# Mutating a helical minibinder against a DUF3703 protein

A phenylalanine jutting from a helix formed the centre of the binding site on this target, a bacterial DUF3703 domain-containing protein. All structures and binding effects described here were computed, not measured.

Target sequence: MNKTLEDAFENEMSLGKFFYFSADFINSFSHFERAHVLGQRYVIPHTRTHFWMLRIGIKRRDLKEIVGQLFRIPVGMIGSAIGIVPTGNTGGSNVNALLKMKIPMDLQKTIDGDK

Starting minibinder, 65 residues: SVERMRRLFAQPKKRLKETEAELKDAEESGALSEAAVEEKRELVKEYREIYRHVKRTLRALEAAQ

Computed backbone of the complex, before any changes:
């Protein structure tokens, strides 16, 4: 992960944590979705985003999110490790785990710069 | 997106200042248990870390414009 991509990823993670500790789980989840798109190709960043989505699910008592993230953590780790990921997926249980999704333009520019 | 980031930065900045003030008041008043004060100390540490990262990103975006 180059510096520009890493900085963007860590910024979204920091904002996600901010909203999490502030009990604003809608904004928290949205930032972790953006972080997931940015870090999805790398094992550790990808897994970190799912862990925080799991924590949100637990705080919200959202069984669908909890179960979905328990599935996505090991599957996502393997997918990132072997280089097979559904590009642009936001990572939440509200979307199909294997679905490629359109990447927001601001994130796309950052990802393109990593190449 | 510098402007979007400025708006997002204002929230962590404000919350950190508020939480620091709450901790100071709790330490001076003695009104809270030591456990409750320690929880506020940990929250301040979390917000400081968040503030530092978000501020670094904003500075980098401003420098790049």
């Amino acid at each position: 992960m180059n510096k520009t991509l890493e900085d963007a990823f860590e910024n979204e993670m920091s904002l996600g944590k901010f909203f999490y500790f502030s009990a604003d789980f809608i904004n928290s989840f949205s930032h972790f979705e953006r972080a997931h798109v940015l870090g999805q190709r790398y094992v550790i960043p990808h897994t970190r985003t799912h862990f925080w989505m799991l924590r949100i699910g637990i705080k919200r008592r959202d069984l669908k999110e909890i179960v979905g993230q328990l599935f996505r953590i090991p599957v996502g780790m393997i997918g990132s490790a072997i280089g097979i990921v559904p590009t642009g997926n936001t990572g939440g249980s509200n979307v199909n785990a294997l679905l490629k999704m359109k990447i927001p333009m601001d994130l796309q520019k950052t990802i393109d710069g990593d190449k | 997106s510098v402007e979007r980031m400025r708006r997002l930065f204002a929230q962590p900045k404000k919350r950190l200042k508020e939480t620091e003030a709450e901790l100071k008041d709790a330490e001076e008043s003695g009104a809270l248990s030591e456990a409750a004060v320690e929880e506020k100390r940990e929250l301040v540490k979390e917000y400081r870390e968040i503030y530092r990262h978000v501020k670094r990103t904003l500075r980098a975006l401003e420098a790049a414009q």

That phenylalanine, target Phe18, was surrounded by Gln11, Pro12 and Arg15 from the binder's first helix and Tyr47 and Ile50 from its second. Target Phe21 lay to one side, and target Leu15 and Asn11 to the other. Each mutant was compared with the baseline, meaning the best design up to that point.

## I50A

The I50A mutation was predicted to weaken binding, and Ile50 was kept. From the second helix, isoleucine had rested against target Lys17 and Phe18. The alanine mutant could not be placed reliably on the target, perhaps because a lone methyl group left too much space unfilled.

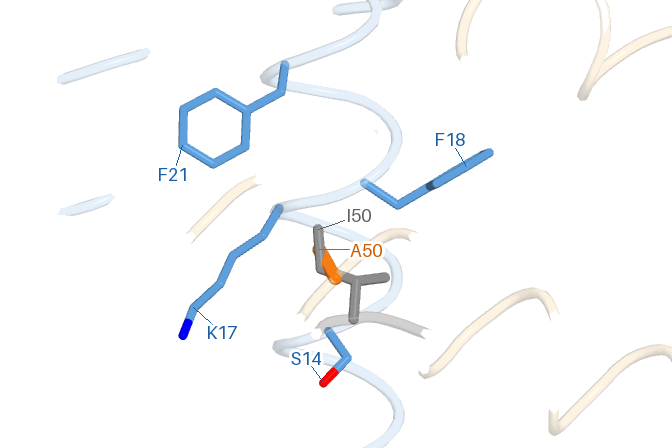
I50A is shown with the old side chain in gray, the new one in orange, and target Ser14, Lys17, Phe18 and Phe21 in blue. Throughout, dashed lines are the polar contacts of just the one model drawn; a bond that most other predictions lack is treated as absent in the text.

## L8G

Predicted binding was far weaker with L8G. Binder Leu8, in the first helix, had lain against target Leu15, and no dependable arrangement emerged without it. Glycine removes the side chain and tends to destabilize helices, so either effect could have contributed.

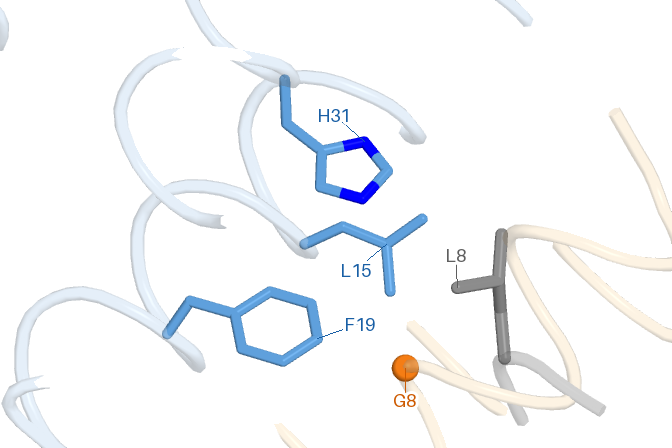
L8G is shown beside target Leu15, Phe19 and His31.

## T57R

The T57R mutant scored far below the baseline. Thr57, late in the binder's second helix, had touched and hydrogen-bonded to target Asn11. With arginine the binding geometry became uncertain, suggesting that a long, charged side chain fitted this close approach poorly.

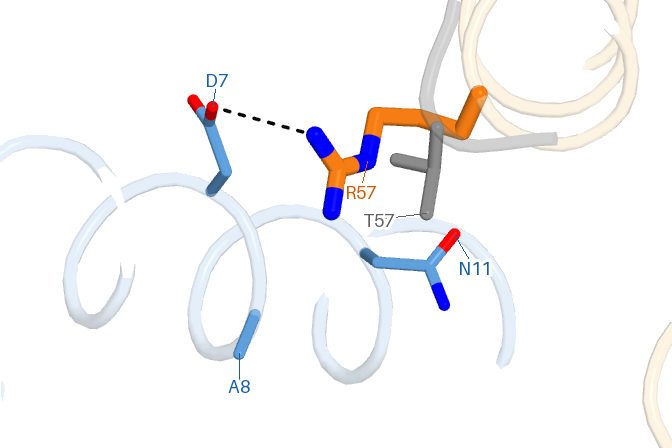
T57R appears with target Asp7, Ala8 and Asn11.

## Y47F

Y47F gave a poorer predicted binder. Second-helix Tyr47 had met target Phe18 and Phe21 while hydrogen-bonding to target Ser22. Phenylalanine retains the ring but lacks the hydroxyl, which pointed to a role for that group, although the mutant's own contacts were too uncertain to read.

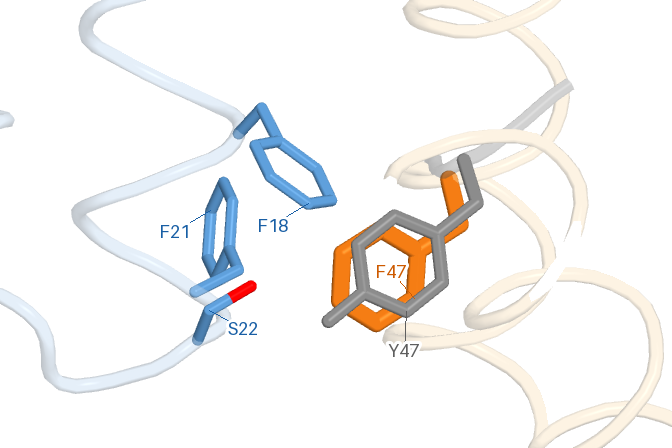
Y47F is drawn with target Phe18, Phe21 and Ser22.

## E46Y

Predicted binding was reduced by E46Y, so the starting design remained the baseline. Glu46 in the second helix had leaned on target Phe21, whereas the mutant had no trustworthy placement. An aromatic neighbour was apparently not enough to offset the added bulk or lost charge.

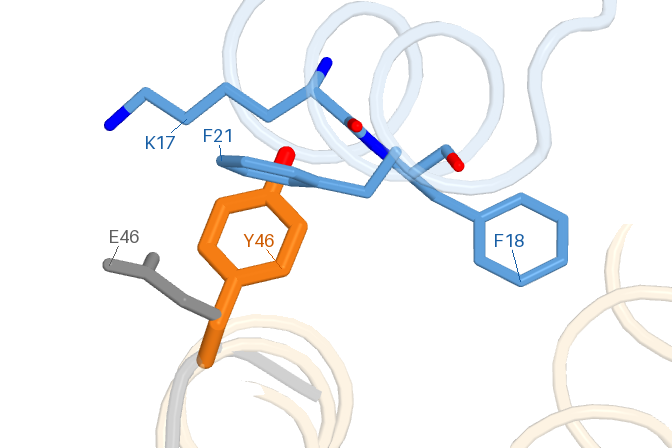
The E46Y mutant is laid onto the earlier design's pose beside target Lys17, Phe18 and Phe21.

## H53N

Predicted binding was much stronger with H53N, and this mutant became the baseline. His53, in the second helix, had only grazed target Ser14. Asparagine hydrogen-bonded to it, probably because the compact amide suited the distance to the serine hydroxyl.

Elsewhere, binder Ile50 reached target Phe21, and binder Arg56 formed a salt bridge with target Asp7. Binder Gln11 lost its contact with target Phe19, and binder Tyr47 its hydrogen bond to target Ser22, so that particular bond seemed dispensable.

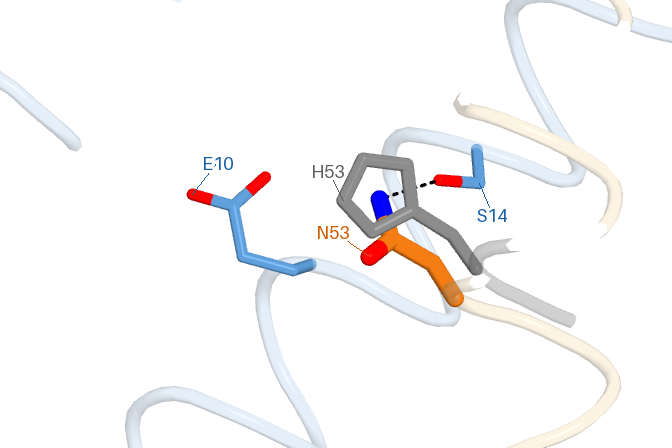
H53N is shown near target Glu10 and Ser14.

## R15K

R15K left predicted binding essentially unchanged, and the baseline kept arginine. Both residues lay against target Phe18 from the first helix. Each carries a positive charge on a long hydrocarbon stem, which plausibly offered the ring a similar surface.

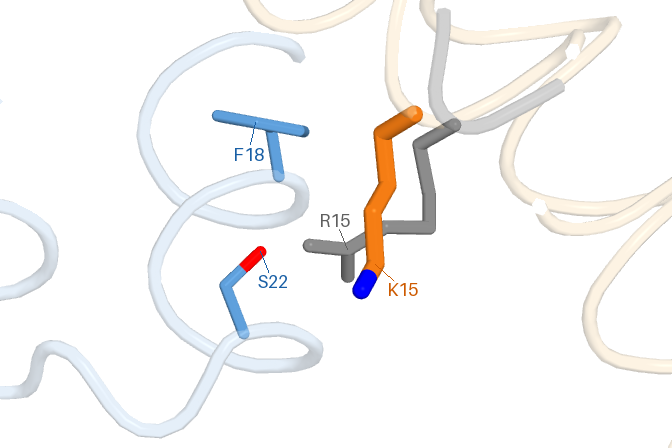
R15K appears beside target Phe18 and Ser22.

## R56E

The R56E mutant scored below the baseline. Second-helix Arg56 had paired with target Asp7, despite lying near the positive target Lys3. Glutamate made no lasting contact, and binder Ile50 lost touch with target Phe21. The acidic neighbour seemed to matter more here than the basic one.

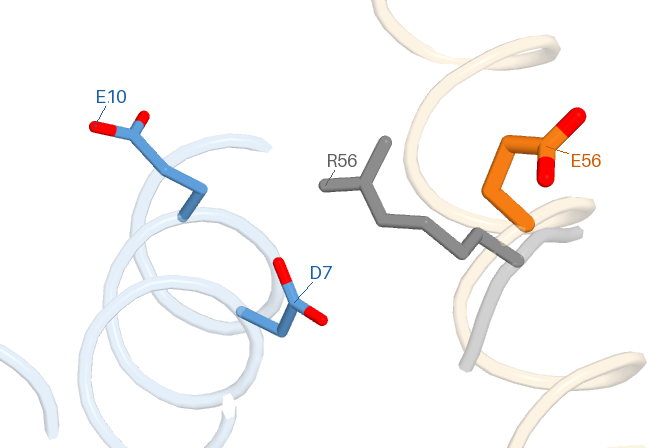
R56E is drawn with target Asp7 and Glu10.

## Q11W

Q11W was predicted to weaken binding. First-helix Gln11 had touched target Phe18, and tryptophan reached both that ring and target Phe19. However, the salt bridge from binder Arg56 to target Asp7 disappeared, so accommodating the large indole may have shifted the binder.

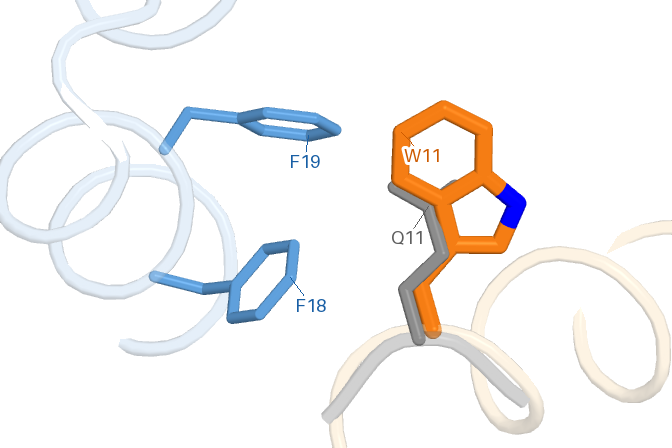
Q11W is shown with target Phe18 and Phe19.

## N53Y

N53Y produced a far poorer predicted binder. It removed the binder asparagine that had hydrogen-bonded to target Ser14, and the complex could no longer be modelled with confidence. Together with the histidine result, this suggested that rings were too bulky for the position.

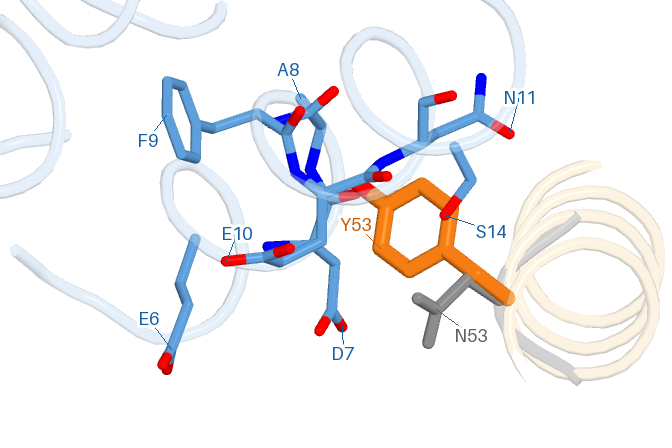
The N53Y mutant is laid onto the earlier design's pose, with target residues including Asp7, Glu10, Asn11 and Ser14.

## I50N

With I50N, predicted binding was greatly reduced. Binder Ile50 had nestled among target Ser14, Lys17, Phe18 and Phe21, while the mutant found no convincing fit. Burying an amide costs it hydrogen bonds to water, which this largely nonpolar patch probably could not replace.

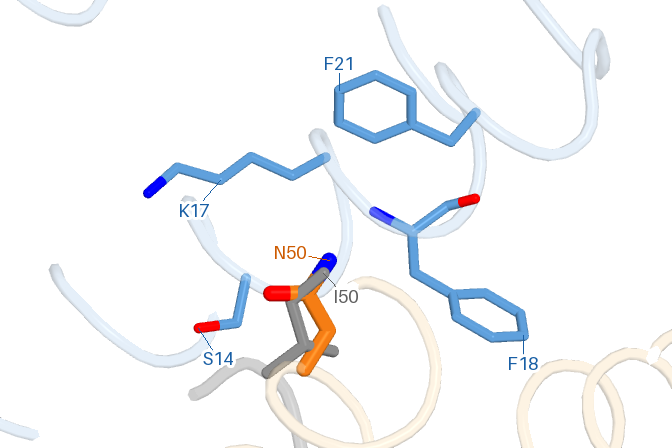
I50N appears among target Ser14, Lys17, Phe18 and Phe21.

## T57G

Predicted binding was weaker with T57G. Where binder Thr57 had sat against target Asn11 and hydrogen-bonded to it, glycine scarcely reached it. The bridge from binder Arg56 to target Asp7 was also lost. With arginine disfavored too, the position appeared to suit a small side chain.

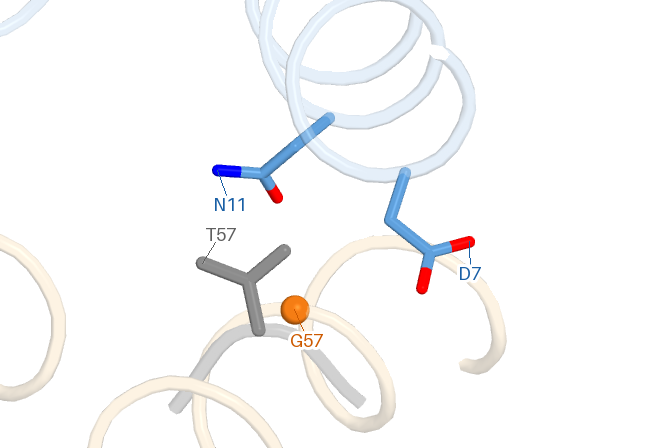
T57G is drawn near target Asp7 and Asn11.

## L8Q

The L8Q mutant scored about level with the baseline, which kept leucine. Binder Leu8 had contacted target Leu15 and Phe19, and glutamine retained only Leu15. Binder Tyr47 regained its hydrogen bond to target Ser22, while binder Arg56 lost its bridge to target Asp7. A medium-sized side chain seemed sufficient, even a polar one.

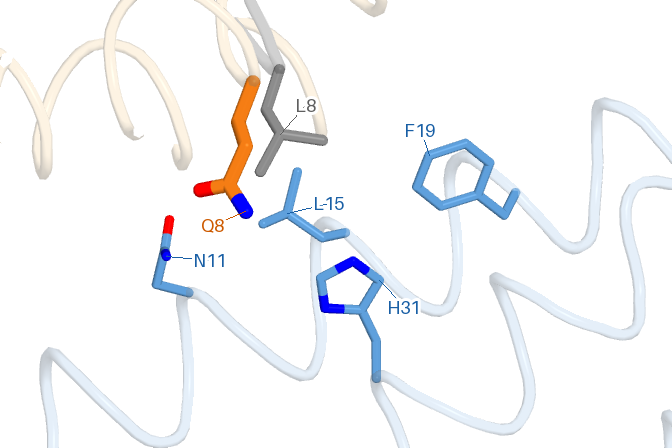
L8Q is shown with target Asn11, Leu15, Phe19 and His31.

## L8Y

L8Y was predicted to weaken binding greatly. Tyrosine stayed on target Leu15 but traded target Phe19 for His31. Binder Ile50 lost target Phe21, the salt bridge to target Asp7 broke, and binder Arg4 approached the like-charged target Arg34. The bulky ring may have pushed the binder out of alignment.

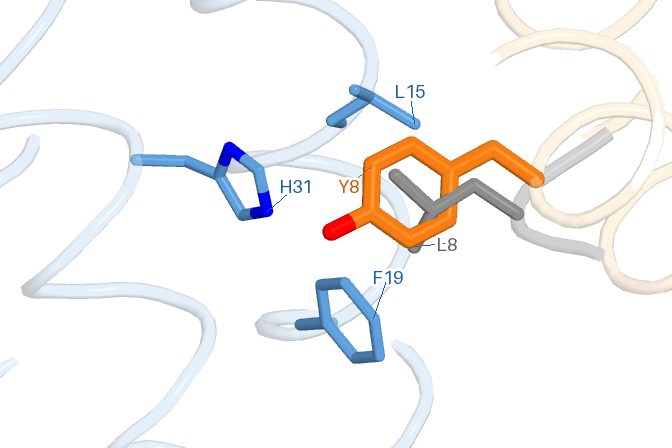
L8Y appears beside target Leu15, Phe19 and His31.

## Q11D

Q11D made a poorer predicted binder. Aspartate touched target Phe18 just as glutamine had, so the local contacts did not explain the result. Binder Ile50 did lose target Phe21, and aspartate's low preference for helices may also have counted.

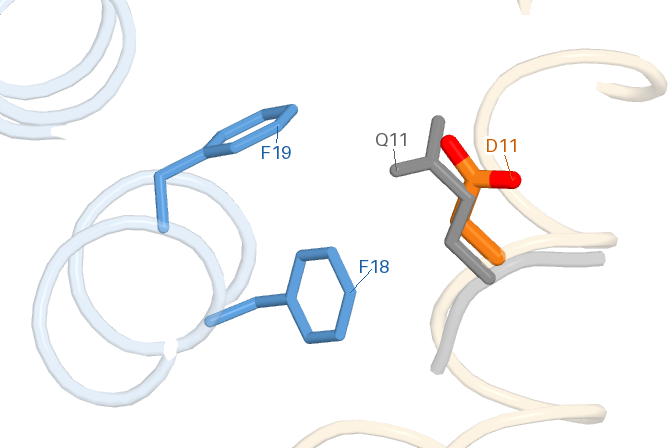
Q11D is drawn with target Phe18 and Phe19.

## I50V

Predicted binding was reduced by I50V. Valine, one carbon smaller than isoleucine, kept target Ser14 and Phe18 but missed Lys17 and Phe21. Binder Gln11 and Tyr47 recovered their interactions with target Phe19 and Ser22, respectively, while binder Arg4 neared target Arg34. As with alanine, incomplete filling was a likely cause.

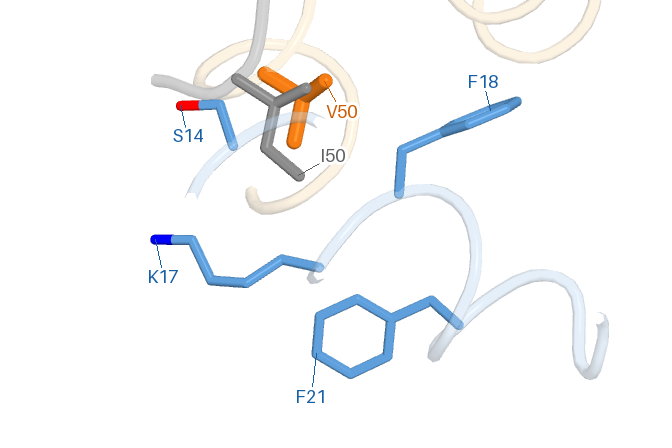
I50V is shown among target Ser14, Lys17, Phe18 and Phe21.

## M5Q

M5Q was predicted to strengthen binding greatly and was carried forward. First-helix Met5 had only brushed target Asn11 and Leu15, whereas glutamine hydrogen-bonded to that asparagine. Binder Gln11 also regained target Phe19. An amide can both donate and accept hydrogen bonds, which probably made it a better partner for asparagine than methionine was.

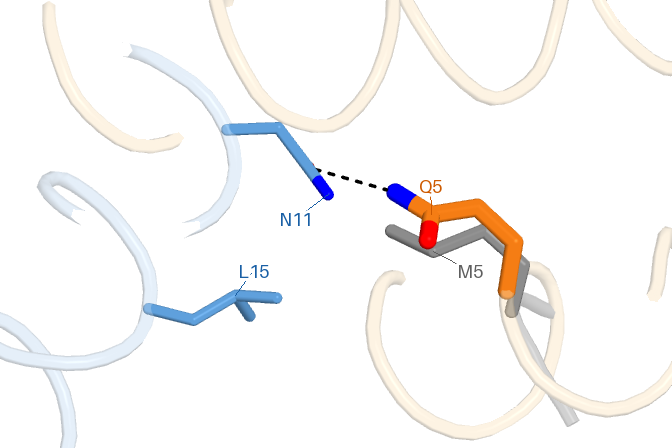
M5Q appears with target Asn11 and Leu15.

## The design with M5Q and H53N

The best design overall combined M5Q with H53N. It scored far above the starting design, and its interface was predicted with confidence.

Final sequence: SVERQRRLFAQPKKRLKETEAELKDAEESGALSEAAVEEKRELVKEYREIYRNVKRTLRALEAAQ

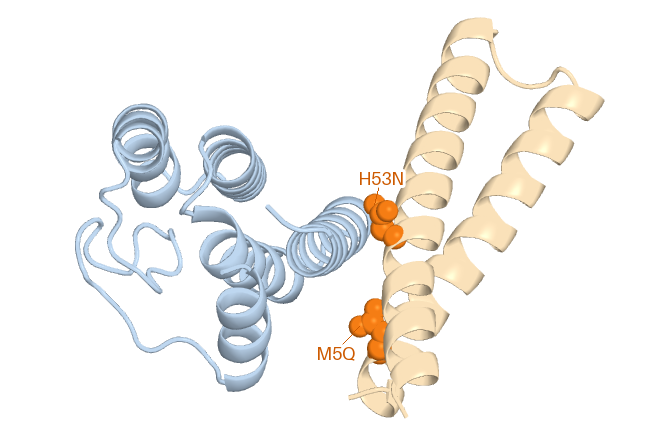
The final complex is shown with the target in pale blue, the binder in pale orange, and the M5Q and H53N side chains as orange spheres.

## What the predictions favored

At the centre, the predictions favored a full-sized hydrophobic residue at binder position 50, where isoleucine covered target Phe18 and Phe21 and outperformed smaller or polar replacements. Around it they preferred binder Tyr47 with its hydroxyl, Gln11 over tryptophan or aspartate, and either arginine or lysine at 15. Binder Glu46, which paired with target Lys17 in the final model, was preferred to tyrosine. Position 8 suited a medium-sized leucine or glutamine against target Leu15.

At the polar end of the site, they favored closely matched partners: binder Gln5 and the small Thr57 for target Asn11, binder Asn53 for target Ser14, and the positive binder Arg56 for target Asp7.

The models argued against glycine at binder positions 8 and 57, arginine at 57, and negative charge at 11 and 56. Although the site was rich in phenylalanine, new aromatic rings at binder positions 8, 11, 46 and 53 all reduced predicted binding.